# Mutating an antibody against a hypersensitive response-inducing protein

The target was a hypersensitive response-inducing protein from Pleosporales, possibly a single domain of it: MQFTASLLALALAFTGTQAAALEERQAVGVVFAQFFAGTGCEGNFVEDTAFVQDGTGACVPNTITTPFQSIRVITNTATRTLHLYSRSNCTVNAGPGLPAGNVITYAPGETGCKHPVGGIGSSQFDL

The starting binder was an antibody Fv: VH: QVQLQESGPGLVKPSETLSLTCAVSGYPINDDYVWGWIRQPPGKGLEWIGSITGAGYAKYNPSLKSRVTISVDTSKNQFSLKLSSVTAADTAVYYCAGRLRTLIWFDNWGQGTLVTVSS VL: QSVLTQPPSVSAAPGQKVTISCSGSSSKVIILFVSWYQQLPGTAPKKLIYDNDKRPSGIPDRFSGSKSGTSATLGITGLQTGDEADYYCGTRDRQSSSVFGGGTKLEIK

The predicted pose of the binder on its target:
Amino acid sequence: MQFTASLLALALAFTGTQAAALEERQAVGVVFAQFFAGTGCEGNFVEDTAFVQDGTGACVPNTITTPFQSIRVITNTATRTLHLYSRSNCTVNAGPGLPAGNVITYAPGETGCKHPVGGIGSSQFDL
Amino acid sequence: QVQLQESGPGLVKPSETLSLTCAVSGYPINDDYVWGWIRQPPGKGLEWIGSITGAGYAKYNPSLKSRVTISVDTSKNQFSLKLSSVTAADTAVYYCAGRLRTLIWFDNWGQGTLVTVSS
Amino acid sequence: QSVLTQPPSVSAAPGQKVTISCSGSSSKVIILFVSWYQQLPGTAPKKLIYDNDKRPSGIPDRFSGSKSGTSATLGITGLQTGDEADYYCGTRDRQSSSVFGGGTKLEIK
Repeated sequence: MQFTASLLALALAFTGTQAAALEERQAVGVVFAQFFAGTGCEGNFVEDTAFVQDGTGACVPNTITTPFQSIRVITNTATRTLHLYSRSNCTVNAGPGLPAGNVITYAPGETGCKHPVGGIGSSQFDL
Repeated sequence: QVQLQESGPGLVKPSETLSLTCAVSGYPINDDYVWGWIRQPPGKGLEWIGSITGAGYAKYNPSLKSRVTISVDTSKNQFSLKLSSVTAADTAVYYCAGRLRTLIWFDNWGQGTLVTVSS
Repeated sequence: QSVLTQPPSVSAAPGQKVTISCSGSSSKVIILFVSWYQQLPGTAPKKLIYDNDKRPSGIPDRFSGSKSGTSATLGITGLQTGDEADYYCGTRDRQSSSVFGGGTKLEIK
């Protein structure tokens, strides 16, 4: 389809905001996940949510307030890896003398059950 | 076959609490489904109010969250809606609905019940 | 207060084709997985399209869905008088709340 090539040509003529909008049309994806009260995606189903790949790579603080022990991704249309951090600032390093945070990942298209040690405090897609 | 039926008063006075129950038949309320309430003011569009899991974990529309409570009673196979401090703007057809937790959107809907908020 | 914008009405003759658009009404709404609902007069909504372009069993292929960037489209070909209804799009916002469009009345003339 020639539409994509035409949009790329227009992006070369535009500022960064317009180029980011064209990139968003190509990169939008979603990771849809279920959260469970027990490990191994056992116990009560407590919530579902979507993690949005919008092309910005922004660190997004977690909005899930209900306690959970495991996550199951059931749909993944993302084109970049999703990182789910225990800390709220998309970091593992906590500084001298403090325990490190944790991270789990979902590669593009990856689904399944995982145990995010220390919970999920933030999420971020690779650029 | 999952079937849903709303019940409750059709007339509620301003400032009072709107209270509805959804009876679920053909399937037990458990963790397989997410249950929801959606409303539609006369001649207008659909508005999601909130949803609840079989274990009682609720999520609410941010615009209504301060006034809404959804609860589940598995022993009666019912879930319910309470909307406090109602005004005429809360007049609507209220639908209960369900979806499997593997689906993103509701696919089982009740018939709807009109609730009028009037003096 | 619809966060998704749809045209208020569309019309066409029997046998023709129409499209109904659905777009985010603010920068905080990104269309993720779009569902379309048909609401015949006096009835509850019925799911017509889910996950942008998929049809539930029993929905004829003259109903189609697509999504491009910040908008989604419902297409209906071979229009029949029984298609006269209100049509709603639905999605999840960035906070995973369910949101609906304002609805589109389809008239068959």

The site lay mostly on the target's strands and mixed hydrophobic side chains (Val30, Phe32, Val52 and the loop residue Phe45) with acidic ones (Glu47, Asp48, Asp54). The heavy chain gathered around Phe45, the light chain covered Val30 and Val52, and both reached Asp48.

Every structure and binding verdict here came from computation rather than experiment. Numbering is sequential along each chain, and residues without a heavy-chain or light-chain label belong to the target.

## Step 1: heavy-chain Thr53Gln / light-chain Ile30Val

With heavy-chain Thr53Gln/light-chain Ile30Val, the binder's predicted hold loosened, so the starting design remained the running best. The glutamine kept threonine's packing against Phe45 and added hydrogen bonds to the backbone of Phe45 and Val46. The valine still rested on Val52. These contacts did not explain the decline, though burying a flexible polar side chain can cost more than its hydrogen bonds repay.

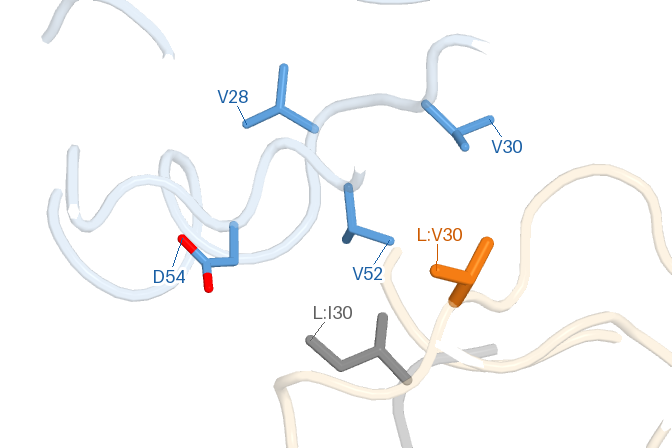
Light-chain Ile30Val beside Val28, Val30, Val52 and Asp54, with the old side chain gray, the new one orange and target residues blue. Only one of the repeated predictions is pictured each time, with dashes for its possible hydrogen bonds; the discussion ignores those that don't recur across predictions.

## Step 2: heavy-chain Lys59Pro/Thr102Lys

The computed verdict on heavy-chain Lys59Pro/Thr102Lys was far worse, and the pair was dropped. Heavy-chain Lys59 had formed a salt bridge with Glu47 and a hydrogen bond to the Asp48 backbone, while heavy-chain Thr102 only grazed Gln34 and Ile74. The mutant could not be placed reliably on the target. Proline removed a complementary charge and may have distorted the backbone, but the new lysine could also have contributed.

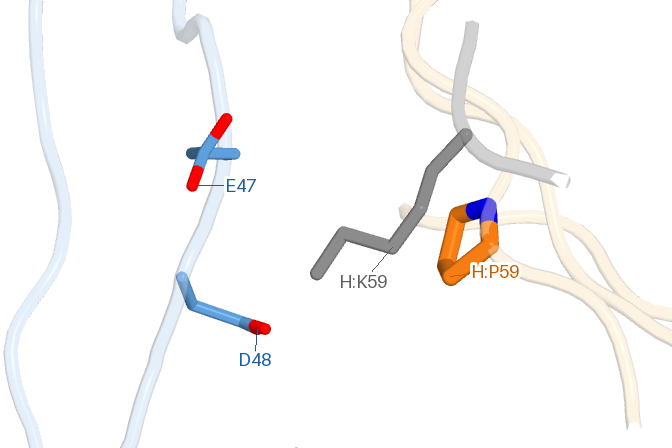
Heavy-chain Lys59Pro with target Glu47 and Asp48.

## Step 3: heavy-chain Lys59Gly / light-chain Ser96Thr

For heavy-chain Lys59Gly/light-chain Ser96Thr, the predicted consequence for complex formation was a loss, and neither was kept. Glycine gave up the lysine's links to Glu47 and Asp48, threonine lost serine's packing on Thr49, and the antibody shifted on the target. Both replacements of the lysine had now accompanied a decline, suggesting that this acidic patch favored a long, positive side chain.

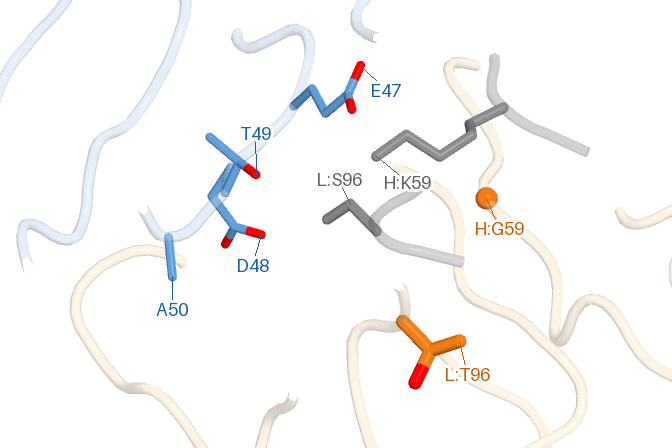
Light-chain Ser96Thr and heavy-chain Lys59Gly near target Glu47, Asp48, Thr49 and Ala50.

## Step 4: light-chain Ile30Val/Gln95Thr

With light-chain Ile30Val/Gln95Thr in place, the modelled grip held about level, leaving the running best unchanged. Valine covered Val52 as isoleucine had, and light-chain position 95 made no stable contact before or after. The smaller hydrophobe seemed tolerated, which made heavy-chain Thr53Gln the likelier source of trouble in step 1.

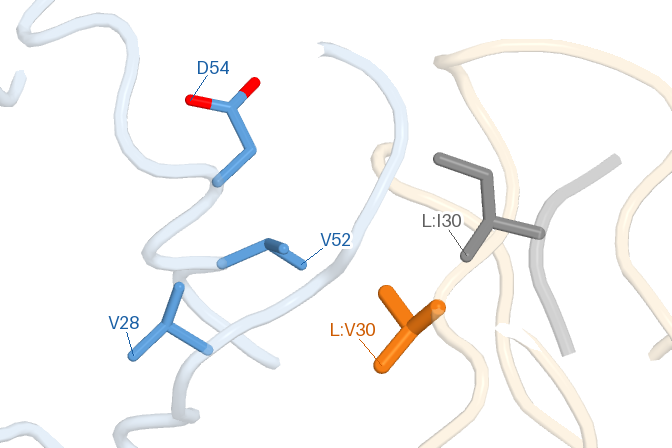
Light-chain Ile30Val with target Val28, Val52 and Asp54.

## Step 5: heavy-chain Asp31Lys/Thr53Ile

Heavy-chain Asp31Lys/Thr53Ile came out much worse in the prediction and was discarded. The aspartate had both packed against Phe45 and hydrogen-bonded to its backbone, whereas lysine found no lasting partner. Isoleucine preserved threonine's contact with Phe45. The visible damage was therefore at heavy-chain position 31, although the isoleucine's extra bulk could not be cleared of blame.

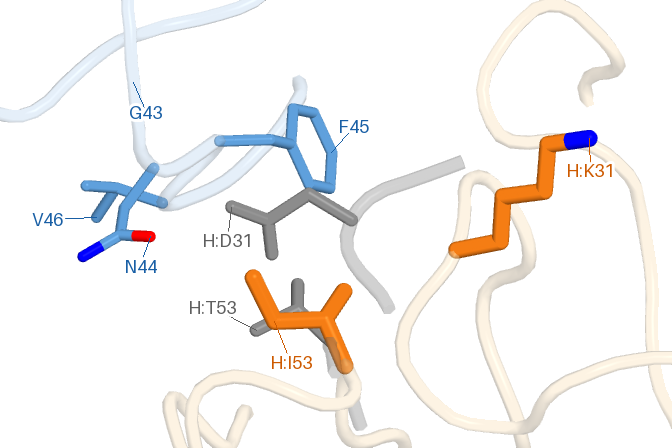
Heavy-chain Thr53Ile and Asp31Lys beside target Gly43, Asn44, Phe45 and Val46.

## Step 6: heavy-chain Ile104Arg / light-chain Ser96Met

Heavy-chain Ile104Arg/light-chain Ser96Met made little difference to predicted complex formation and was not adopted. Arginine, whose long stem can lie against an aromatic ring, kept isoleucine's contact with Phe32. Methionine reached beyond serine's Thr49 contact to Phe32, Asp48 and Ala50. Losses elsewhere may have offset this: heavy-chain Lys59 let go of the Asp48 backbone, and light-chain Phe33 traded Thr75 for Phe32.

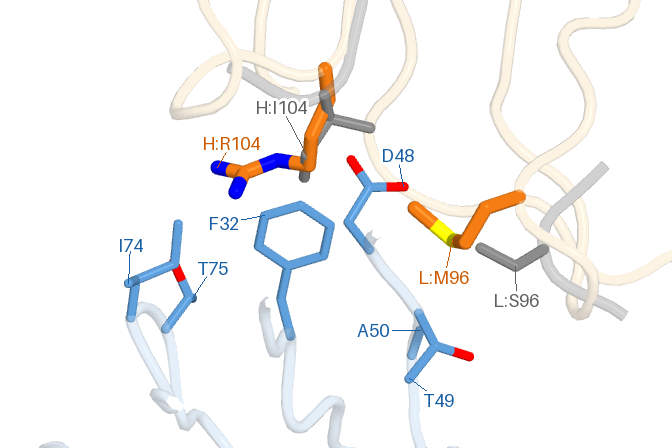
Light-chain Ser96Met and heavy-chain Ile104Arg among target Phe32, Asp48, Thr49, Ala50, Ile74 and Thr75.

## Step 7: heavy-chain Ala55Asn/Arg101Thr

Given heavy-chain Ala55Asn/Arg101Thr, the expected hold stayed much the same, as did the running best. Asparagine replaced alanine's packing on Asn44 with a hydrogen bond. Threonine retained the Phe45 contact and a hydrogen bond from its own backbone to Gln34. It shed arginine's packing on Gln34 and Phe36, but also removed a positive charge near Arg72, so gains and losses may have cancelled.

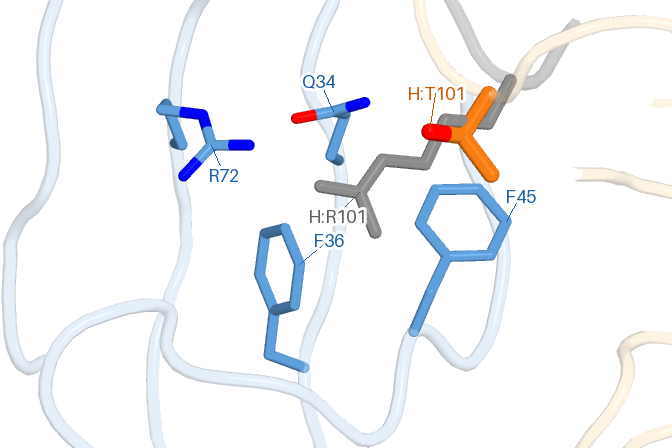
Heavy-chain Arg101Thr with target Gln34, Phe36, Phe45 and Arg72.

## Step 8: heavy-chain Asp31Glu / light-chain Ser96Gly

In a word, the prediction for heavy-chain Asp31Glu/light-chain Ser96Gly was worse, and both were set aside. Glutamate kept aspartate's charge yet lost its packing and hydrogen bond at Phe45, while glycine lost serine's contact with Thr49. Either could have mattered. Since lysine had also disengaged from Phe45, aspartate's short reach seemed to fit in a way that charge alone could not reproduce.

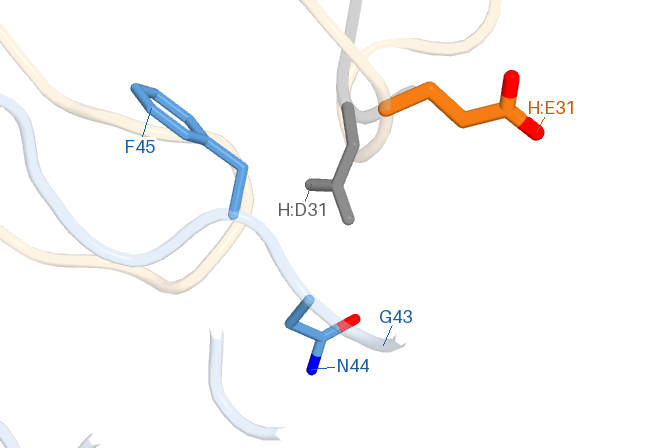
Heavy-chain Asp31Glu near target Gly43, Asn44 and Phe45.

## Step 9: heavy-chain Tyr57Asn / light-chain Arg92His

Heavy-chain Tyr57Asn/light-chain Arg92His brought a large predicted loss in binding and went no further. Tyrosine's broad ring had covered Val46 and Thr66, which the small asparagine merely brushed. Histidine, shorter than arginine and mostly uncharged, lost the salt bridge to Asp48. Packing and charge pairing vanished together, so their shares could not be separated.

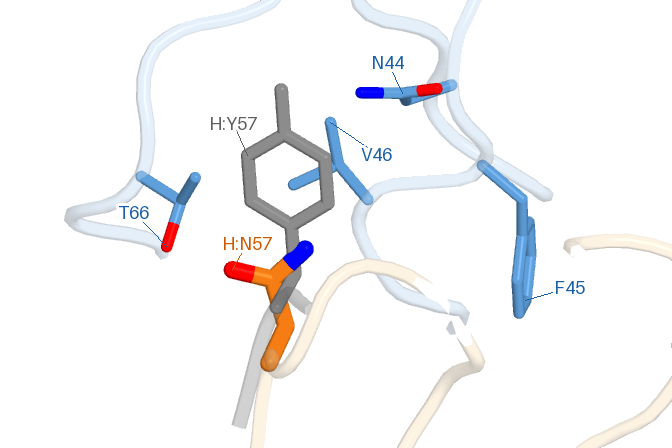
Heavy-chain Tyr57Asn with target Asn44, Phe45, Val46 and Thr66.

## Step 10: heavy-chain Thr102Asp/Ile104Arg

With heavy-chain Thr102Asp/Ile104Arg, the predicted hold tightened, and this design became the running best. Where threonine had only skimmed Gln34 and Ile74, aspartate hydrogen-bonded to Gln34, whose amide is a good donor for a carboxylate. Arginine again took over the packing on Phe32. The new bond was a plausible source of the gain, but the aspartate was never tested alone.

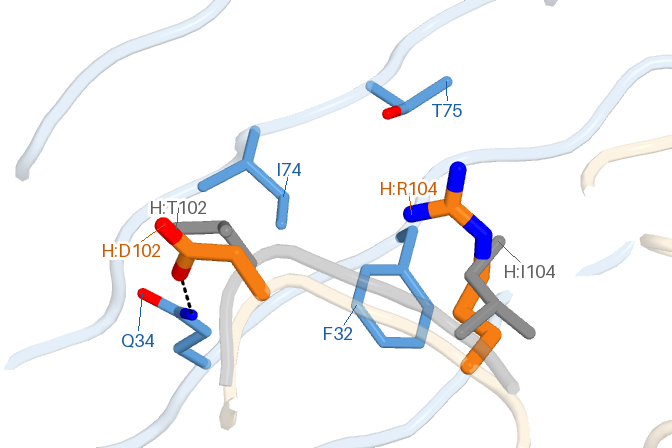
Heavy-chain Ile104Arg and Thr102Asp beside target Phe32, Gln34, Ile74 and Thr75.

## Step 11: heavy-chain Asp102Ser / light-chain Arg94Pro

Heavy-chain Asp102Ser/light-chain Arg94Pro was computed to be worse, so the step 10 design stood. Serine lost the hydrogen bond to Gln34 and made only glancing contact, much like the original threonine. Proline gave up arginine's salt bridge to Asp54 and scarcely reached Thr49, Ala50 and Val52. Light-chain Phe33 also slipped off Thr75. Either broken polar link could have contributed.

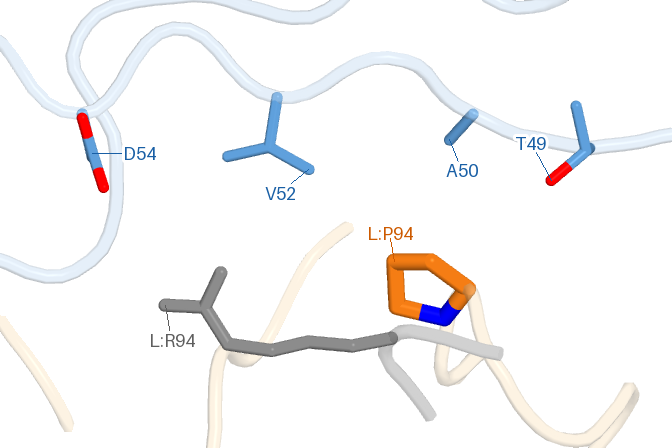
Light-chain Arg94Pro with target Thr49, Ala50, Val52 and Asp54.

## Step 12: heavy-chain Arg99Asn / light-chain Ser96Met

For heavy-chain Arg99Asn/light-chain Ser96Met, the predicted effect on complex formation was a gain, and both joined the running best. Asparagine abandoned arginine's salt bridge to Asp48, but heavy-chain Lys59 picked one up. Methionine again spread from Thr49 across Phe32, Asp48 and Ala50, while heavy-chain Arg101 swapped its hydrogen bond to Gln34 for packing.

Methionine had brought no net gain in step 6, so its extra packing may have depended on its neighbors. Fewer positive charges crowding Asp48 might also have helped.

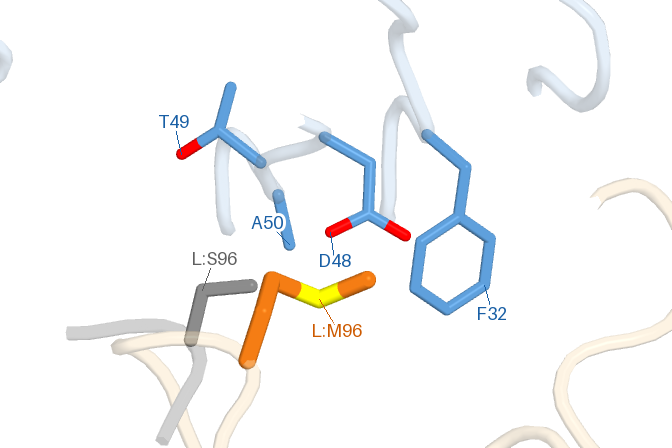
Light-chain Ser96Met with target Phe32, Asp48, Thr49 and Ala50.

## Step 13: heavy-chain Thr53Val / light-chain Leu32Ile

With heavy-chain Thr53Val/light-chain Leu32Ile, the modelled grip held roughly steady, and the step 12 design stayed. Valine, close to threonine in shape, still packed on Phe45. Isoleucine kept leucine's contact with Val30 but lost Ala27 and Gly29. Light-chain Arg92 lost its salt bridge to Asp48, perhaps balanced by new hydrogen bonds from the backbones of heavy-chain Arg101 to Gln34 and light-chain Arg94 to Thr49.

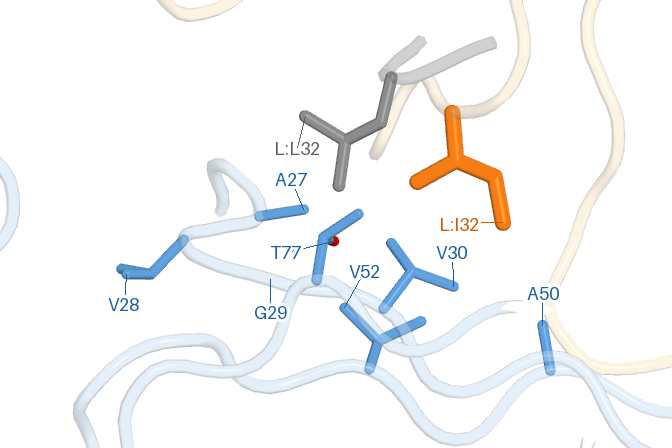
Light-chain Leu32Ile among target Ala27, Val28, Gly29, Val30, Ala50, Val52 and Thr77.

## Step 14: heavy-chain Ala55Thr / light-chain Leu32Ile

Heavy-chain Ala55Thr/light-chain Leu32Ile was predicted to be far worse and was not retained. Threonine packed on Asn44 as alanine had, isoleucine again kept only Val30, and light-chain Phe33 left Thr77. These changes hardly explained so large a drop. The contrast with step 13 cast suspicion on the threonine. Because asparagine had seemed tolerated there, branching near the backbone was a likelier problem than size.

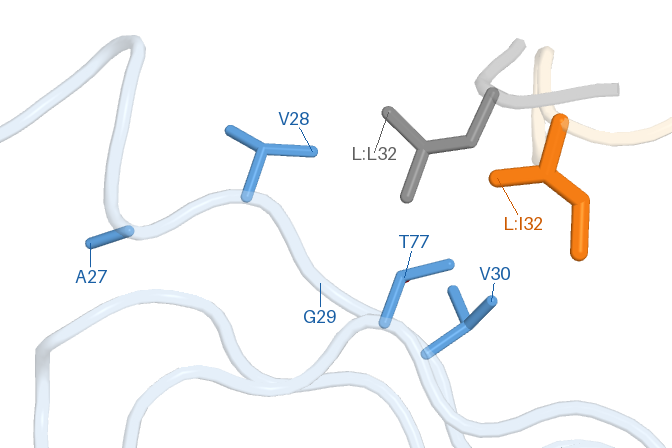
Light-chain Leu32Ile beside target Ala27, Val28, Gly29, Val30 and Thr77.

## What this target wants from a binder

The best design came from step 12 and carried heavy-chain Arg99Asn/Thr102Asp/Ile104Arg and light-chain Ser96Met. It was predicted to bind better than the start, with a confidently modelled interface.

Its sequence was: VH: QVQLQESGPGLVKPSETLSLTCAVSGYPINDDYVWGWIRQPPGKGLEWIGSITGAGYAKYNPSLKSRVTISVDTSKNQFSLKLSSVTAADTAVYYCAGNLRDLRWFDNWGQGTLVTVSS VL: QSVLTQPPSVSAAPGQKVTISCSGSSSKVIILFVSWYQQLPGTAPKKLIYDNDKRPSGIPDRFSGSKSGTSATLGITGLQTGDEADYYCGTRDRQMSSVFGGGTKLEIK

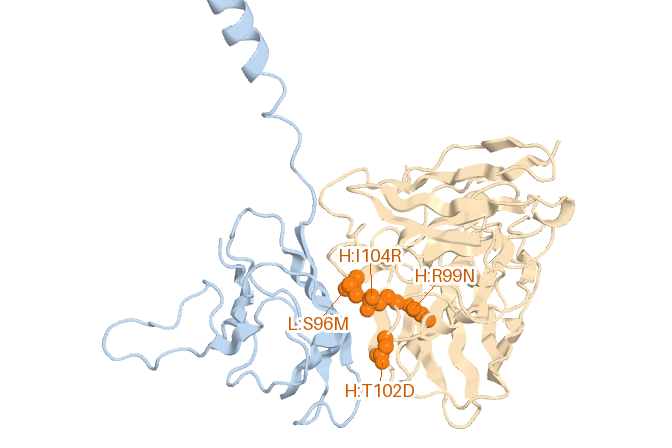
The final complex, with the target pale blue, the binder pale orange and the side chains that differ from the start as orange spheres.

Mutations always came in pairs, so each preference is an inference. Around Phe45 and Val46, the predictions favored a short aspartate at heavy-chain 31, compact threonine or valine at heavy-chain 53, and tyrosine's ring at heavy-chain 57. Across Val30, Phe32 and Val52, they favored nonpolar packing from light-chain Ile30, Leu32, Phe33 and Met96, along with the stem of heavy-chain Arg104.

The acidic residues were best met by long, positive side chains: heavy-chain Lys59 at Glu47 and Asp48, light-chain Arg92 at Asp48, and light-chain Arg94 at Asp54. Not every salt bridge to Asp48 appeared necessary. Gln34 favored a hydrogen-bond acceptor, supplied by heavy-chain Asp102.

The predictions argued against lengthening heavy-chain 31, placing glutamine or isoleucine at heavy-chain 53 or threonine at heavy-chain 55, and shrinking heavy-chain Tyr57. They also disfavored stripping the charge from heavy-chain Lys59 or light-chain Arg94. Additional contacts helped only in some settings, so each is best judged together with what its neighbors lose.